# Recognising a Rhodanese-like Domain: A Helical Minibinder, Change by Change

The target is a rhodanese-like domain-containing protein from Cyanophyceae.

Target sequence: MSQYADSSVLVDTQWLANHLNDPNVRIIEVDMSLEPYKNAHIPSAVFWNIFTDLLLPDLKMNWDAQAFEKLMARSGITNDTTVIAYGSYPGTGAWIFWLLKVFGHENARVLNGGYQKWKSEACPLLMRRLTLLMRSPAFKTLHFYAKLYLPITTILTHGL

Starting binder, the first template: MIELFFKLLEESSVDEEDFVEFFAELAQSSTKEEVKDAMEEFLEKHFKSVNDKSIFFFRFDFYRLILN

Structures and binding outcomes alike are computed here, and experiments might show something different.

## E16Y

The first step replaces the glutamate at position 16, in the binder's helix 2, with tyrosine. In the template, E16 rests against the target's V110. The change trades a negative charge for a large aromatic ring that keeps one polar group.

As long as E16Y is included, the binder is predicted to underperform the template by a wide margin, so E16 stays. The model finds no dependable placement for the variant, and therefore no new contacts to read. Tyrosine can pack well against a residue like valine, so the contacts alone do not explain the loss.

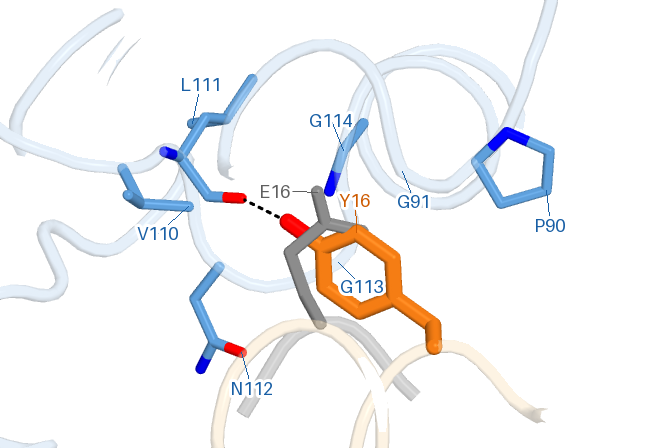
Close-up of E16Y near the target's V110, G113 and G114, with the old side chain in gray, the new one in orange and the target's residues in blue. In every panel, a dashed line is a polar contact in that particular model; the text goes by what most predictions agree on, which may be fewer bonds.

## F6Q/I66L

This step makes two changes. F6, in helix 1, sits among the target's M32, I50, Y89 and W95; glutamine replaces its ring with a polar chain. I66, in helix 4, leans on the target's W98; leucine keeps it greasy and about the same size.

Carrying F6Q/I66L, the binder is predicted to attach to the target less firmly, and the template is kept. The variant's pose is too uncertain to show what either new residue does. Putting a polar group among greasy and aromatic neighbors is a plausible cause, but the two changes were not separated.

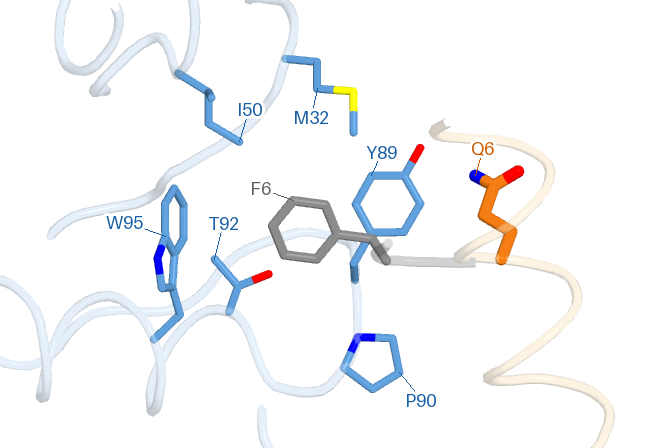
Close-up of F6Q, laid onto the earlier design's pose, with the target's M32, I50, Y89 and W95.

## L26Y

L26 lies in helix 2 and only grazes the target's W98. Tyrosine is larger, aromatic and partly polar, so it could in principle reach further across that tryptophan.

Assuming the binder acquires L26Y, the complex is predicted to be less stable, and L26 remains. No trustworthy arrangement emerges for Y26. One inference is that the added bulk is hard to accommodate here, though the single light contact of the old leucine cannot confirm it.

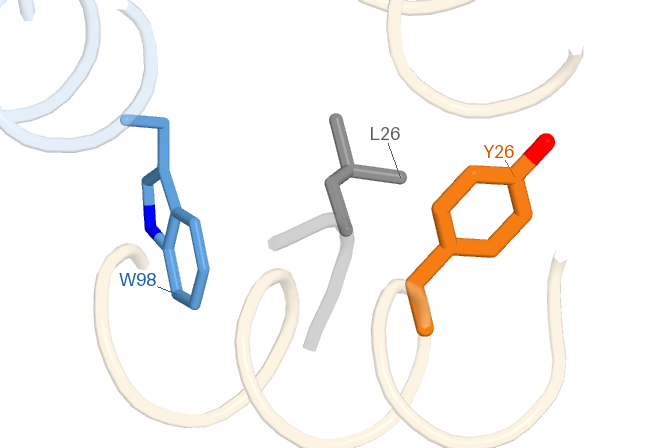
Close-up of L26Y beside the target's W98.

## F19L

F19, in helix 2, packs against the target's P90 and G91, where a loop runs into a helix. Leucine is also hydrophobic, but it is smaller and has no ring.

Modelled in complex with the target, the F19L variant is seemingly a much weaker binder, so the template does not change. The new side chain has no confidently predicted position. The likely reason is that leucine fills less space against P90 and G91 and gives up the aromatic face.

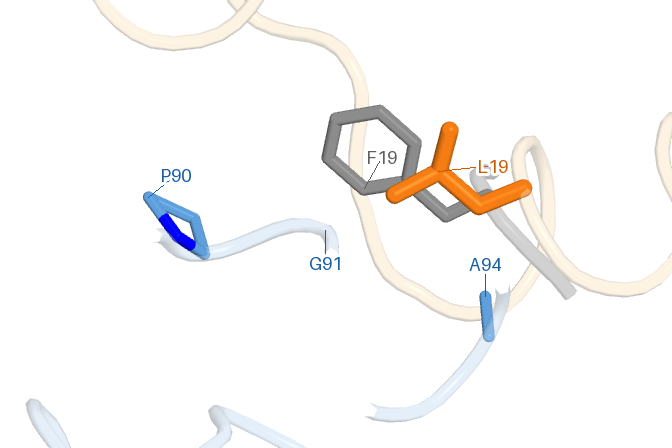
Close-up of F19L with the target's P90, G91 and A94.

## F23K

F23 lies one helical turn beyond F19 and packs on the target's A94, W95 and W98. Lysine replaces its ring with a long, flexible chain ending in a positive charge.

As far as binding the target goes, F23K is predicted to be strongly detrimental, and F23 is retained. The model cannot settle on a pose for the variant. The probable cause is the loss of a greasy ring, with a charge put in its place, beside two tryptophans and an alanine.

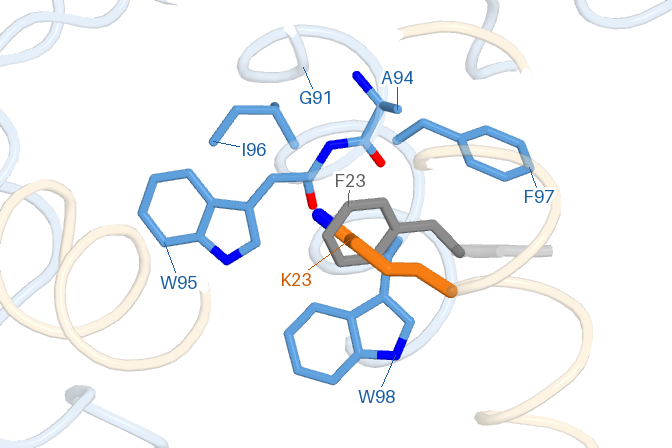
Close-up of F23K, laid onto the earlier design's pose, with the target's A94, W95 and W98.

## F23E

The same phenylalanine now becomes glutamate, which is shorter than lysine and carries the opposite charge. The contacts at stake are again the target's A94, W95 and W98.

As long as F23E is included, the binder is expected to fall far short of the template, which stands. Once more there is no reliable pose. Since both signs of charge fare badly, the inference is that this patch disfavors charge itself, rather than one particular sign.

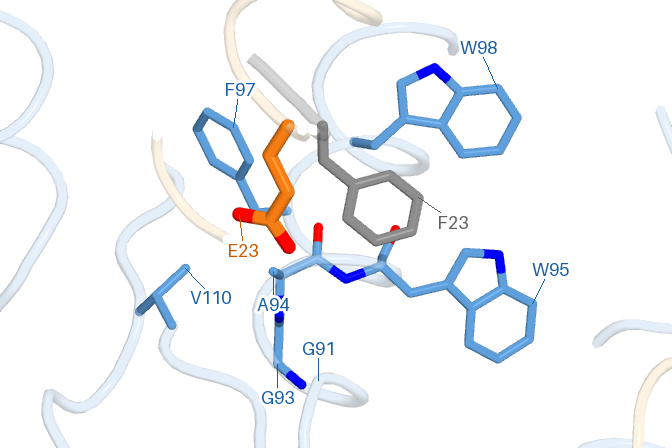
Close-up of F23E, laid onto the earlier design's pose, with the target's A94, W95, F97 and W98.

## I66M/N68Q

Two changes arrive together near the binder's C-terminus. I66 packs on the target's W98, and methionine offers a longer, more flexible greasy chain. N68, in the final loop, grazes the target's K60, M61 and W63; glutamine is a slightly longer relative.

Carrying I66M/N68Q, the binder is predicted to attach more firmly, so both changes enter the template. M66 now packs on W95 as well as W98, while Q68 only brushes W63. Nearby, the binder's L65 gains M61 and its R64 loses L59. Methionine's extra reach probably suits the two tryptophans, but the pair was tested only as a unit.

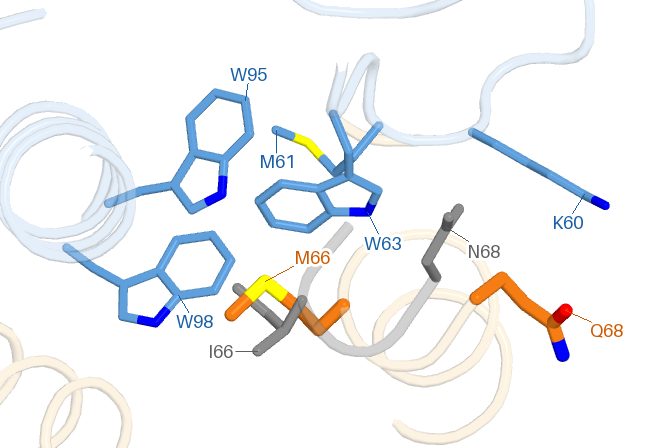
Close-up of I66M/N68Q with the target's W63, W95 and W98.

## F19H

Position 19 returns, with F19 still against the target's P90 and G91. Histidine keeps an aromatic ring, but a smaller and more polar one.

Assuming the binder acquires F19H, the complex is predicted to be far less stable, and F19 stays in the template. The variant yields no confident pose. Leucine kept the greasiness without the ring, and histidine keeps a ring without the greasiness; the inference is that this site wants both, at phenylalanine's size.

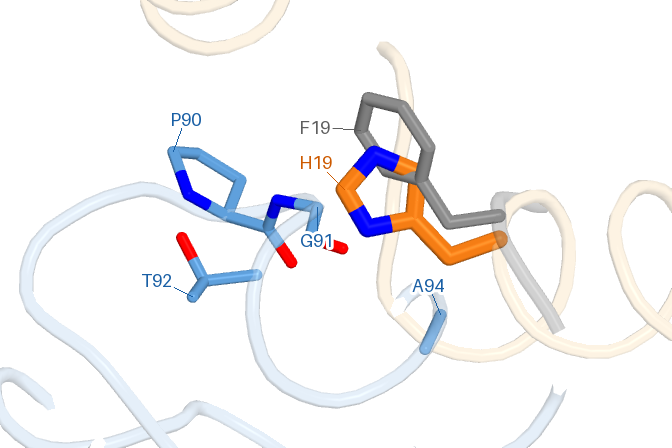
Close-up of F19H, laid onto the earlier design's pose, with the target's P90, G91 and T92.

## V14W/M66Q

V14, in the loop before helix 2, lightly touches the target's P90; tryptophan is far bulkier. M66 packs on the target's W95 and W98; glutamine is similar in length but polar.

Modelled in complex with the target, the V14W/M66Q variant is seemingly a much weaker binder, and neither change is kept. No dependable contacts are predicted for W14 or Q66. Polarity facing two tryptophans and added bulk in the loop are both reasonable suspects, and this step cannot divide the blame.

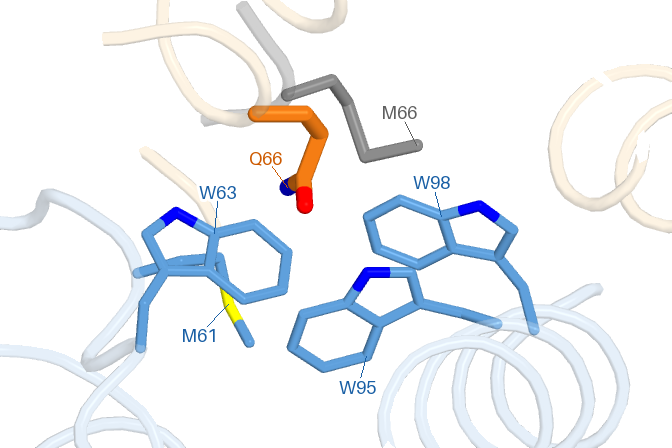
Close-up of M66Q with the target's W95 and W98.

## E17R

E17, in helix 2, packs on the target's L10. Arginine is longer and reverses the charge.

As far as binding the target goes, E17R is predicted to be strongly detrimental, so E17 remains. The new residue cannot be placed with confidence. A charged chain is not an obvious partner for leucine, but glutamate is charged too, so the contacts leave the size of the drop unexplained.

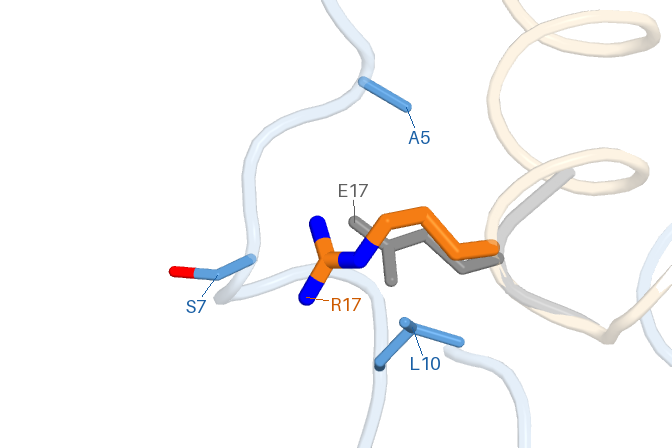
Close-up of E17R with the target's A5, S7 and L10.

## E16Y again

The change from the first step is now made on a template carrying M66 and Q68. Here E16 packs on the target's P90, V110 and G113, and its side chain hydrogen-bonds to the backbone of G113 and G114.

As long as E16Y is included, this binder is predicted to outbind the template, and Y16 is carried forward. Y16 packs on L10, P90, G113 and G114 and keeps a hydrogen bond to the backbone of G113; the binder's V20 also gains L10. Tyrosine plausibly suits the spot by combining a broad greasy surface with a polar group. Why it failed on the starting design is not clear from the contacts.

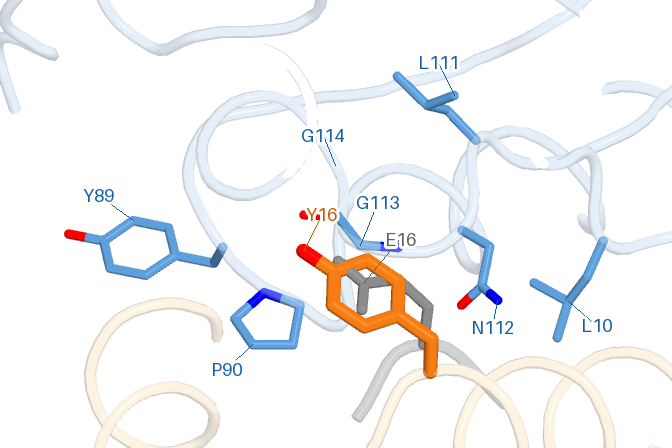
Close-up of E16Y on the later template, with the target's L10, P90, G113 and G114.

## R64Q

R64, in helix 4, hydrogen-bonds through its side chain to the backbone of the target's D58. Glutamine is shorter and uncharged, but still able to hydrogen-bond.

Carrying R64Q, the binder is predicted to attach with about equal firmness, and the template keeps R64. Q64 merely skims K60. Elsewhere, the binder's L9 gains packing on G91 and W95 and a backbone hydrogen bond with G91, while I2 loses F51, E3 loses M32 and F6 loses T92. These gains and losses may roughly cancel.

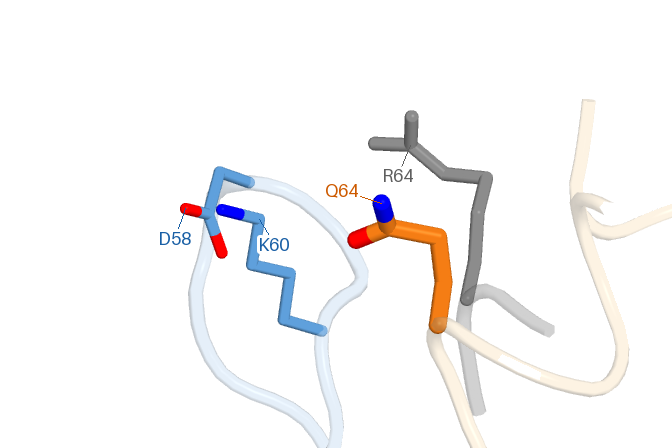
Close-up of R64Q with the target's D58 and K60.

## Y16D/F23A

Y16, with its packing on the target's L10, P90, G113 and G114, becomes a small, charged aspartate. F23, against A94, W95 and W98, becomes alanine, which is greasy but much smaller.

Assuming the binder acquires Y16D/F23A, the complex is predicted to be far less stable, and both aromatic residues stay. D16 retains the hydrogen bond to G113's backbone but none of the packing. A23 reaches A94 and F97 and misses both tryptophans. The binder's F6 also loses T92 and W95, and R64 loses its bond to D58; new contacts from E21 to Y4 and from F62 to W95 do not compensate. Lost aromatic bulk is the likely theme, though the shares of the two changes are unknown.

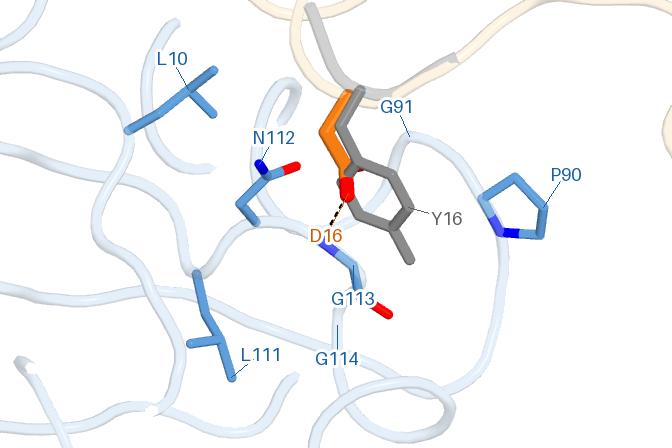
Close-up of Y16D with the target's L10, P90, G113 and G114.

## A27Q

A27, in helix 2, lightly touches the target's W98 and K101. Glutamine is larger and polar.

Modelled in complex with the target, the A27Q variant is seemingly a much weaker binder, so A27 stays. Its pose is unresolved. The likely reason is that a small residue suits this place, and a longer polar chain crowds it.

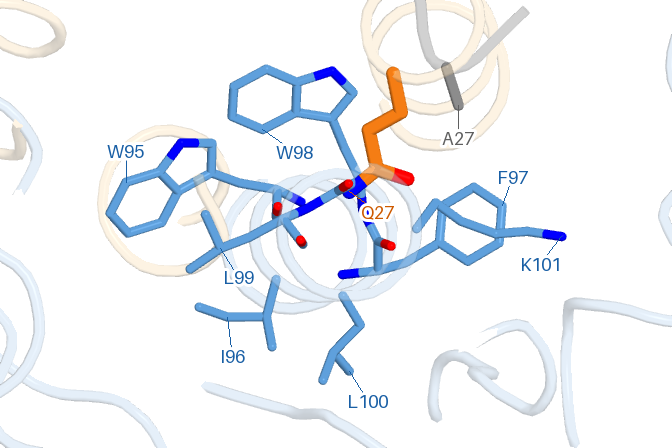
Close-up of A27Q, laid onto the earlier design's pose, with the target's W98 and K101.

## Q68P

Q68, the binder's last residue, just brushes the target's W63. Proline is more compact and lacks glutamine's polar side chain.

As far as binding the target goes, Q68P is predicted to be beneficial, and P68 joins the template. Yet P68 touches W63 no more than before, while F6 loses T92 and L65 loses M61. The contacts do not account for the gain.

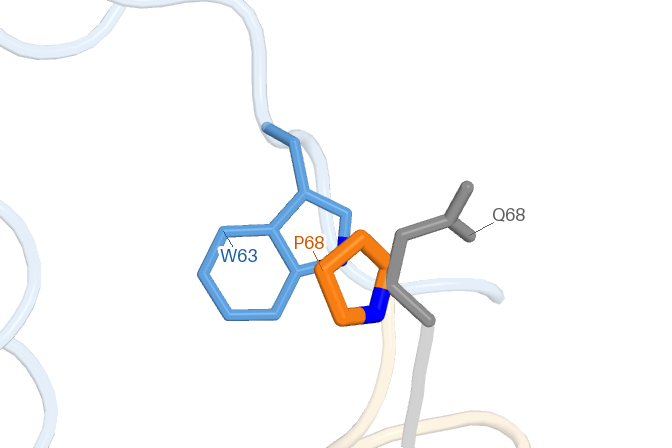
Close-up of Q68P beside the target's W63.

## E17L

Position 17 is revisited, with E17 still packed on the target's L10. Leucine removes the charge and presents a purely greasy side chain.

As long as E17L is included, the binder is predicted to outbind the template, and L17 is carried forward. L17 keeps the contact with L10, and the backbone of the binder's L67 gains a hydrogen bond to W63. The likely reason is a better match in polarity, leucine against leucine.

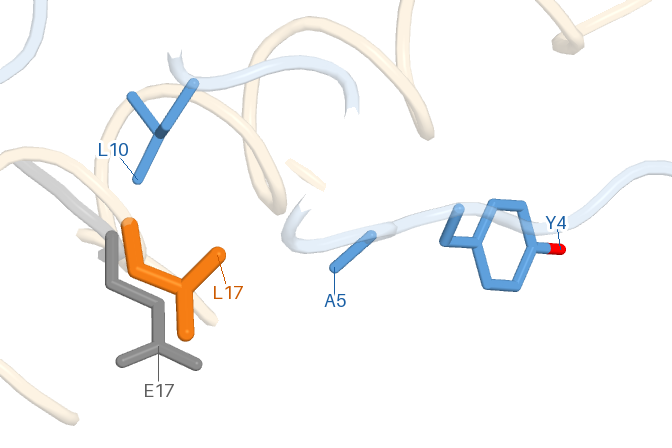
Close-up of E17L with the target's Y4, A5 and L10.

## The final design

The last template is the best design overall. It carries E16Y, E17L, I66M and N68P relative to the start, and is predicted to bind far better than the starting design.

Final sequence: MIELFFKLLEESSVDYLDFVEFFAELAQSSTKEEVKDAMEEFLEKHFKSVNDKSIFFFRFDFYRLMLP

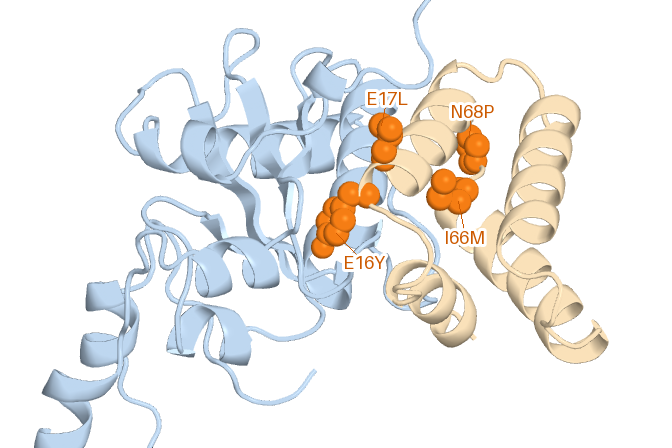
The whole final complex, with the target in pale blue, the binder in pale orange and the side chains that differ from the start as orange spheres.

## What this target wants from a binder

The predictions favor a greasy, aromatic helix 2. Phenylalanine at 19, against the target's P90 and G91, outdoes both leucine and histidine. Phenylalanine at 23, against A94, W95 and W98, tolerates neither charge; alanine also fared badly there, though alongside Y16D. Leucine at 17 suits the target's L10 better than glutamate, and arginine is best avoided. Tyrosine at 16 suits P90, G113 and G114, but only on the later template, a reminder that a residue's value depends on its surroundings.

Around the target's W95 and W98, the predictions support phenylalanine at 6 and methionine at 66, with less certainty, because every change at those positions came with another. Positions 26 and 27 are best left as leucine and alanine, since larger, more polar replacements are predicted to weaken binding. At the binder's C-terminal end, proline at 68 is preferred to glutamine for reasons the contacts do not reveal, while position 64 accepts arginine or glutamine about equally.

In short, the predictions favor large greasy or aromatic side chains over the target's tryptophans, proline and L10, and caution against placing charge or extra bulk there without testing it in context.